# Redesigning a minibinder against an SCP domain-containing protein

The target is an SCP domain-containing protein from Hyphomicrobiales.

Target sequence: MSERPGKIASLSAALLALAACGDADRVVSRGAQEPSFYRSLAARGARVDAQAARDMISLYRRNNGLADLSIDETLQQAAQAQADAMAAANSLDHDVRGSLDMRLTAKGLRSVSAMENVSAGYHTLAEAFSGWRQSTPHNKNLLAPRATRMGIATAFAPGTKYKVYWALILMD

Starting minibinder: SKEEVLKKVKKLLRELEKIAKSKKPDKKKVEEKLQQIQAQALMYPSEEIIKELKKYAERLKSLTLVFMYLKYIVKQVKEFKNQ

A model of the two together, with the target as the first chain:
């Protein structure tokens, strides 16, 4: 089933494409759907595709000789709580709800190597991943040698400067 | 035509590789090229297009986002081909 193109994005792209090629009209009417990692999370109720993130980060880790990650339900809950707290506080802060160690211990998790990336302002998973790779401390966490589990979440706060707040937690 | 779409997909894939392997890849241009490839590939789905997409996905496997997007397009082309 073809999906109809989005009103705003399709109109802008279609005008430029129509000037170049007649076949563009047929492509626009069929509504090609972009993958989840390029979809905007700057929308009410938007949730990052955690499976896409796991696949993306695991592929990157394999390209660097490291183990795949699995999604951990408790780490998902911890990541969501962190993203929500940062969005509610309008603050990019690892410790908005206490230290990572405290937050994981409160959920019954024990770890000798837990890492967290927090960010704000990326609207898509692709942007967040690219930004983390280009940041030395965030990239180090993506490539944490002992990590086997992850959780990732976003929170949308439309009245804030950054709008989308991110938390990624990796642990052994 | 089928042949014209295949020729354009091949050209766009060559352009994608050049942009993505450049010294400082422009992420927006990479994304735009992937969107163009997707649109063309879905206009006239075929096994030949699937083969080309898979060839470039393998060549670009170290570029995580590009690889994942090309694999996503392969899945879509297969789905559209079977409709």
């Amino acid at each position: 089933m073809s999906e109809r193109p989005g009103k705003i994005a399709s109109l802008s792209a279609a005008l430029l494409a129509l000037a170049a090629c007649g076949d563009a009209d047929r492509v626009v009417s069929r509504g090609a759907q972009e993958p989840s990692f390029y979809r905007s999370l700057a929308a009410r109720g938007a949730r990052v595709d955690a499976q896409a993130a796991r696949d993306m980060i695991s592929l990157y880790r394999r390209n660097n000789g490291l183990a795949d990650l699995s999604i951990d339900e408790t780490l998902q809950q911890a990541a969501q709580a962190q993203a929500d707290a940062m969005a509610a506080a309008n603050s990019l802060d690892h410790d908005v709800r206490g230290s990572l160690d405290m937050r994981l211990t409160a959920k019954g998790l024990r770890s000798v190597s837990a890492m967290e990336n927090v960010s704000a302002g990326y609207h898509t998973l692709a942007e967040a991943f690219s930004g983390w790779r280009q940041s030395t401390p965030h990239n180090k966490n993506l490539l944490a040698p002992r990590a086997t589990r992850m959780g990732i979440a976003t929170a949308f706060a439309p009245g804030t400067k950054y709008k989308v707040y991110w938390a990624l937690i990796l642990m052994d | 035509s089928k042949e014209e779409v295949l020729k354009k997909v091949k050209k766009l894939l060559r352009e994608l590789e050049k942009i993505a392997k450049s010294k400082k890849p422009d992420k927006k241009k990479v994304e735009e090229k992937l969107q163009q490839i997707q649109a063309q590939a879905l206009m006239y789905p075929s096994e030949e297009i699937i083969k080309e997409l898979k060839k470039y996905a393998e060549r670009l496997k170290s570029l995580t986002l590009v690889f994942m997007y090309l694999k996503y397009i392969v899945k879509q082309v297969k789905e559209f081909k079977n409709q």

All structures and binding outcomes here are computer predictions, not measurements.

## Helices 2 and 4 of the binder

The first mutant changes three binder residues: E31M in helix 2, K61D in a loop and F80D in helix 4. It is predicted to bind the target far worse. M31 still rests against target Y38 and removes a negative charge near target E34, while D61 keeps the backbone hydrogen bond to target N63. D80 forms a salt bridge with target R30, where F80 offers packing. These reasonable-looking contacts do not explain the drop, and the starting design remains the current lead.

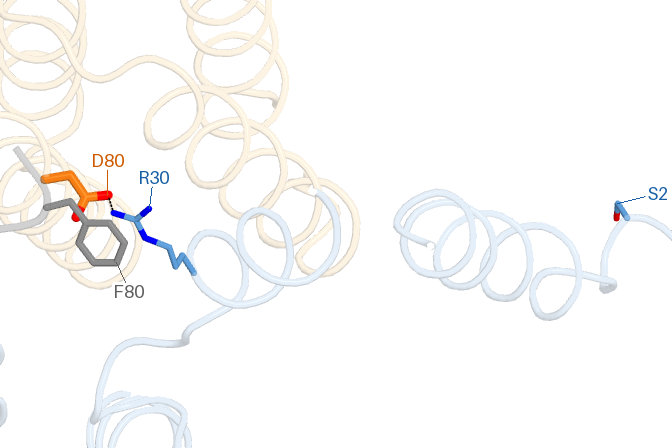
F80D near target S2 and R30, with the old side chain in gray, the new one in orange and target residues in blue. Here and below, any dashes link polar atoms that lie close in one sampled model; a bond that most other predictions lack is treated as absent in the text.

Modelled with the target, the mutant carrying E31L, Q35V and F67L seems no different as a binder. On helix 2, L31 keeps target Y38 and reaches target L11, and V35 trades a glancing contact with target E34 for one with target L18. On helix 4, L67 still meets target L59, although binder T64 loses it. The added nonpolar contacts bring no net gain, and the substitutions are dropped.

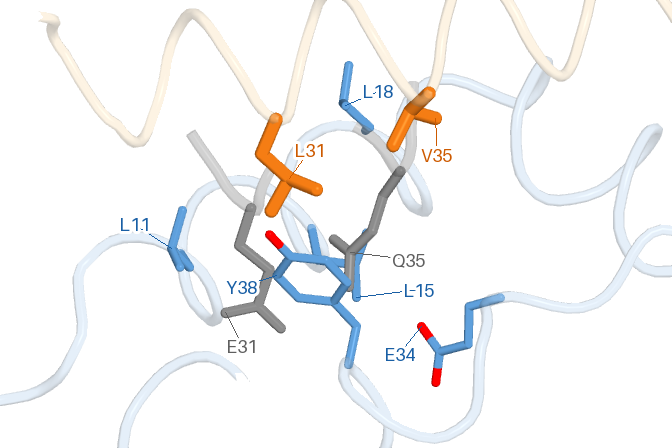
E31L and Q35V with target L11, L15, L18, E34 and Y38.

For T64Y with L65W, both in helix 4, the predicted effect on binding is strongly unfavorable. In the current lead, T64 lies against target M56, L59 and F129, and L65 against target M56, A126 and F129. The mutant cannot be placed reliably, so its contacts are unknown. Two large rings may be more than this hydrophobic patch can accommodate.

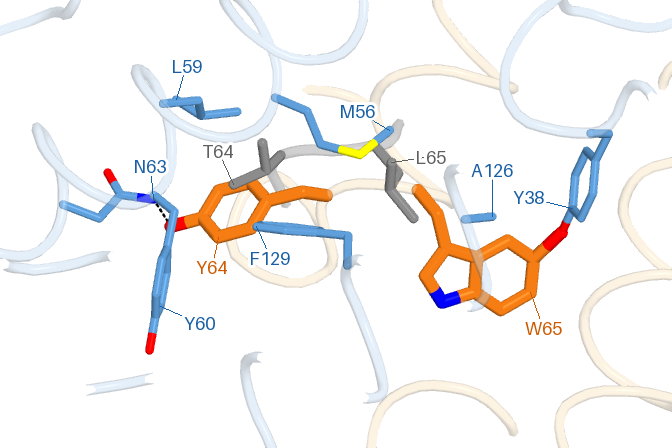
T64Y and L65W with target M56, L59, A126 and F129.

The Y72H mutant, further along helix 4, is expected to bind about as well as the current lead. Y72 hydrogen-bonds to the backbone of target Q33 and E34 and lies against E34 and P35 in the same loop. The smaller histidine keeps the Q33 bond and the P35 contact, while binder F80 parts from target R30. The lost contacts appear dispensable, but without a gain the current lead stands.

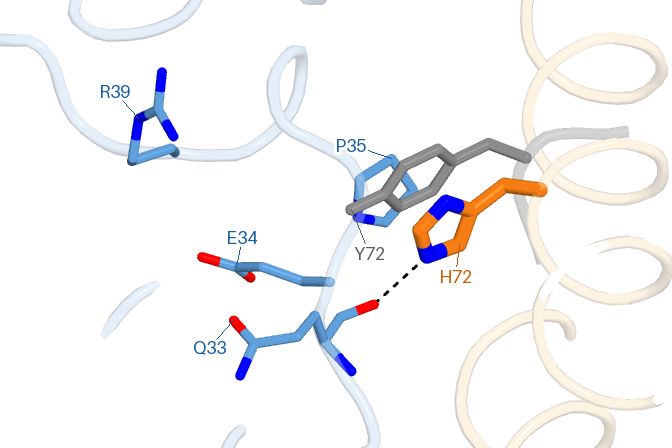
Y72H beside target Q33, E34, P35 and R39.

In its modelled complex, the helix 2 mutant A39E looks neither stronger nor weaker. A39 has no consistent partner, and the longer glutamate only grazes target A32, probably too lightly to matter. Binder F80 again leaves target R30 at no evident cost, and the current lead is unchanged.

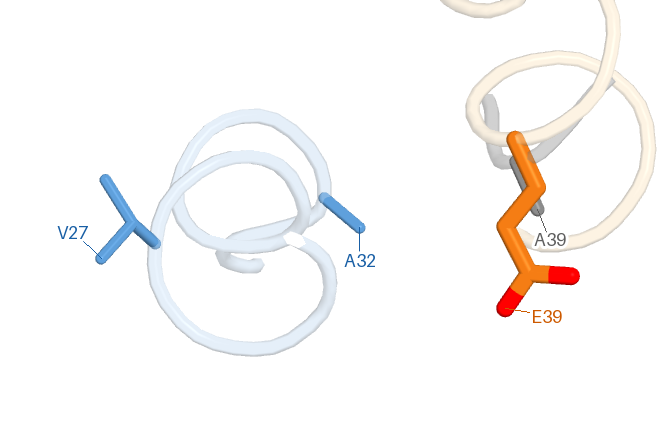
A39E near target V27 and A32.

Pairing M43H in helix 2 with L65W has a strongly unfavorable effect on predicted binding. M43 only brushes target V27, whereas L65 sits in the hydrophobic patch, and the mutant has no dependable placement. Neither substitution is tested alone, but L65W is common to both mutants that have lost their placement, which casts suspicion on the bulky tryptophan.

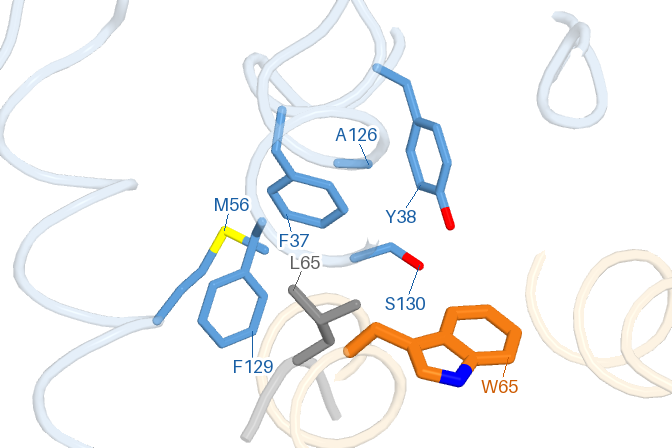
L65W among target F37, Y38, M56, A126, F129 and S130.

The K75S mutant in helix 4 is predicted to bind about equally well. Neither lysine nor serine makes lasting contact with the target, which probably explains the indifference. Binder F80 loses target R30 here too, and the substitution is not kept.

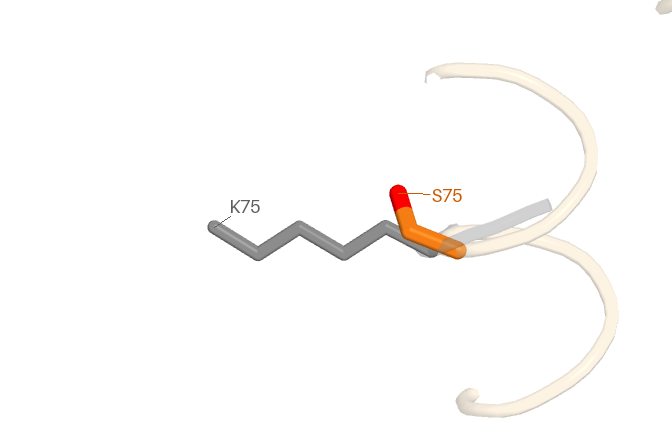
K75S, with no target residue close enough to be drawn.

## The target's loop and the helical face beside it

The next mutant combines Q38N in helix 2 with A39E and Y72H. Modelled in complex, it appears to be a stronger binder. N38 preserves glutamine's hydrogen bond to the backbone of target Q33 and adds contact with target A32. E39 skims that alanine, H72 bonds to the backbone of target Q33 while lying against E34 and P35, and binder Q35 gains a hydrogen bond to target E34.

Since A39E and Y72H are each neutral alone, the gain probably involves Q38N, by itself or in combination. A shorter amide may let helix 2 settle closer to the target loop. All three substitutions pass into the current lead.

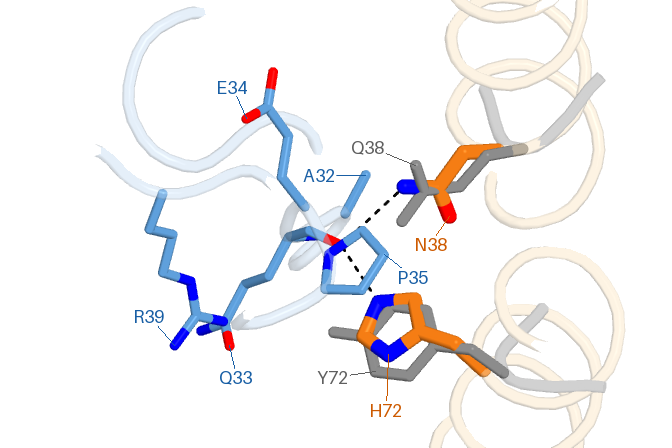
Y72H and Q38N with target A32, Q33, E34 and P35.

The computed effect of S62D, in a binder loop, together with L65Y is very unfavorable for binding. Binder position 62 only grazes target N63 in either form. L65, however, touches target F37, M56, A126 and F129, and tyrosine gives these up for target Y38. A new hydrogen bond from binder K27 to target S130 does not compensate. As with tryptophan, a large ring seems not to fit where leucine does.

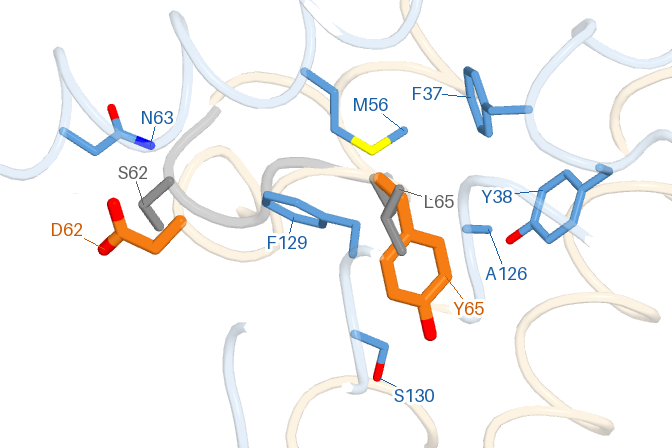
L65Y and S62D with target F37, Y38, M56, N63, A126 and F129.

The helix 4 mutant with T64Y, L65M and M68R is predicted to bind far worse. In the current lead, M68 lies against target F37, D55 and M56, extending the surface covered by binder T64 and L65. No trustworthy complex emerges for the mutant. Arginine could in principle pair with target D55, but added bulk and charge on a largely nonpolar surface may cost more. The blame cannot be assigned to any one substitution.

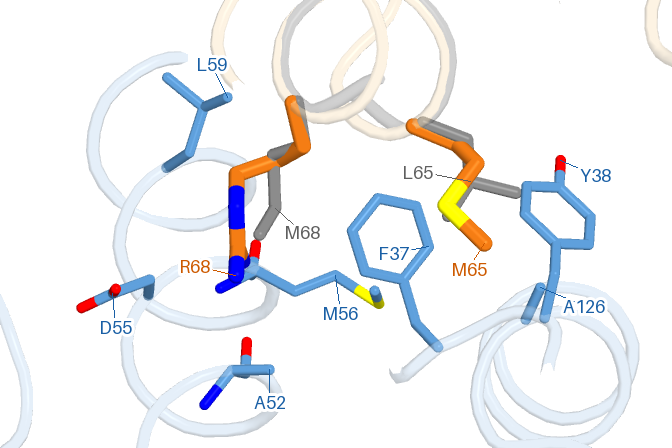
L65M and M68R, laid onto the earlier design's pose, with target F37, D55, M56, L59 and A126.

With Y69W and H72Q in helix 4, the modelled binder seems weaker. W69 retains tyrosine's contacts with target P35 and Y38 and adds target E34. Q72 keeps the bond to the backbone of target Q33 but lets go of target E34, which also loses its hydrogen bond from binder Q35. A looser fit along the target loop is plausible, and either substitution could be responsible. Neither is kept.

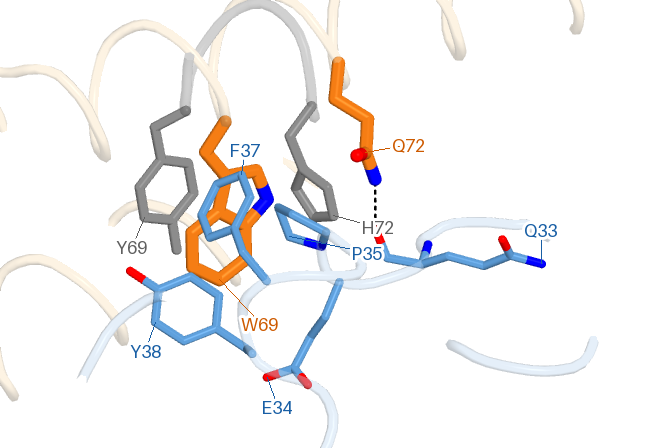
Y69W and H72Q with target Q33, E34, P35, F37 and Y38.

## Around target L59 and N63

L42V in helix 2 and T64V in helix 4 are together favorable for predicted binding. V42 touches target A32 just as leucine does. V64 retains target M56, L59 and F129 and adds target Y60, although binder L65 slips away from target F37. Valine has nearly the shape of threonine, with a methyl replacing the hydroxyl, so it probably suits this nonpolar patch without crowding it. The two effects are not separated, and both substitutions join the current lead.

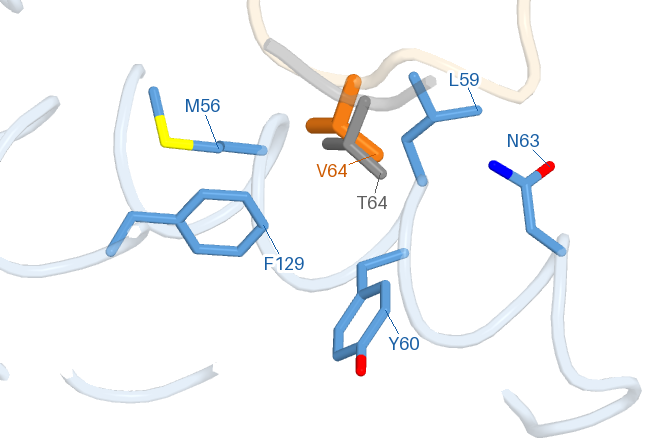
T64V with target M56, L59, Y60, N63 and F129.

The mutant with K61L and V64N is expected to bind worse. K61 rests on target L59 and makes a backbone hydrogen bond to target N63, whereas L61 scarcely reaches either. N64 gains its own hydrogen bond to target N63 but loses target M56. Extra contacts, from binder L65 to target F37 and binder M68 to target L59, do not rescue the mutant. Placing a polar amide among hydrophobic side chains may cost more than its hydrogen bond returns.

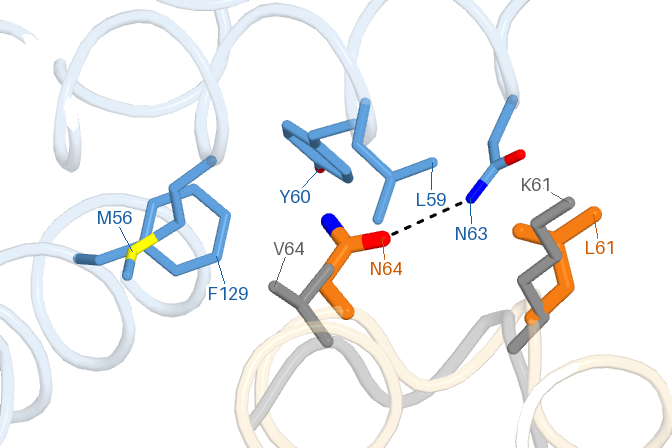
V64N and K61L with target M56, L59, Y60, N63 and F129.

## Around target E34 and Y38

Modelled on the target, the mutant with E31Q, K61H and H72N seems to bind much like the current lead. Q31 keeps target Y38 and adds a hydrogen bond to target E34, which binder Q35 and Y69 also lean against. Meanwhile, H61 hardly touches target L59 and N63, and N72 retains only target P35. Gains and losses may cancel, and nothing is carried forward. Because loosening binder position 61 is tolerated here, V64N looks the likelier culprit in the previous mutant.

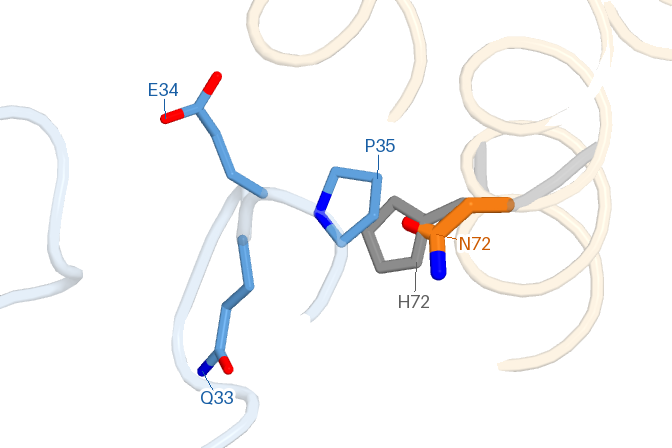
H72N with target Q33, E34 and P35, the old binder laid onto the new pose.

The single substitution E31R is computed to be favorable for binding. Arginine maintains glutamate's contact with target Y38 and forms a salt bridge with target E34. Binder Q35 and Y69 also settle against that glutamate, and binder L65 regains target F37. Those secondary contacts appear in the previous, neutral mutant too, so the complementary charge is the likeliest source of the gain. This mutant becomes the current lead.

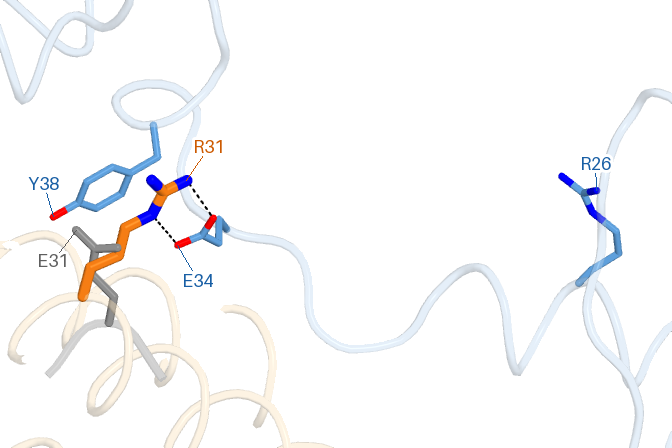
E31R with target R26, E34 and Y38.

The Y69R mutant is predicted to bind far worse. Y69 hydrogen-bonds to target E34 and lies against target E34, P35 and Y38. Arginine makes a salt bridge with that glutamate but loses target Y38. Binder Q35 abandons target E34 for the backbone of target A32, and binder N38 loses its bond to target Q33. With binder R31 already serving the negative charge, another arginine apparently cannot repay the lost aromatic packing and disturbed hydrogen bonds. The current lead stays.

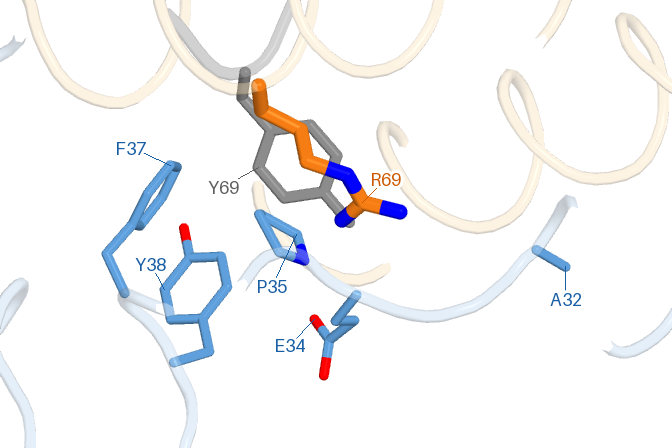
Y69R with target A32, E34, P35, F37 and Y38.

## The whole interface

The best design carries E31R, Q38N, A39E, L42V, T64V and Y72H. It is predicted to bind far better than the starting design, with a confidently modelled interface.

Final sequence: SKEEVLKKVKKLLRELEKIAKSKKPDKKKVREKLQQINEQAVMYPSEEIIKELKKYAERLKSLVLVFMYLKHIVKQVKEFKNQ

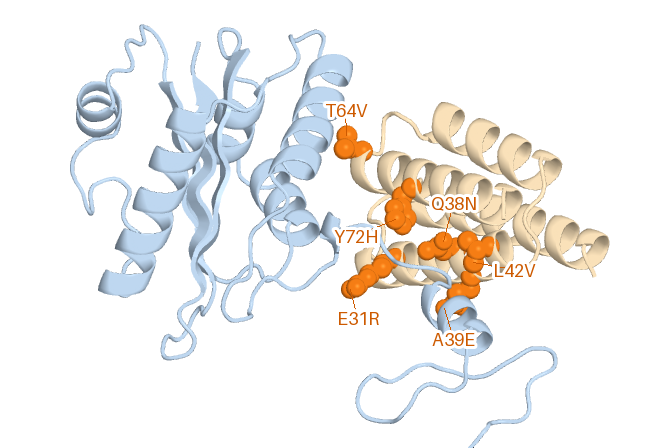
The final complex, with the target in pale blue, the binder in pale orange and side chains that differ from the start as orange spheres.

The predictions favor modestly sized nonpolar side chains on binder helix 4, where V64, L65 and M68 cover the target patch around F37, M56, L59 and F129. Every mutant bringing an aromatic ring, a charge or an amide into these positions fares worse, though always alongside other substitutions. At binder position 69, they favor keeping tyrosine against target P35 and Y38 and avoiding arginine.

Along the target loop, they favor a positive charge at binder position 31 to meet target E34, with a short amide at 38 and a hydrogen-bonding ring at 72 to hold the backbone of target Q33. Binder positions 39, 67, 72 and 75 appear to tolerate some change. A new salt bridge or hydrogen bond seems to help most when it leaves the existing packing intact.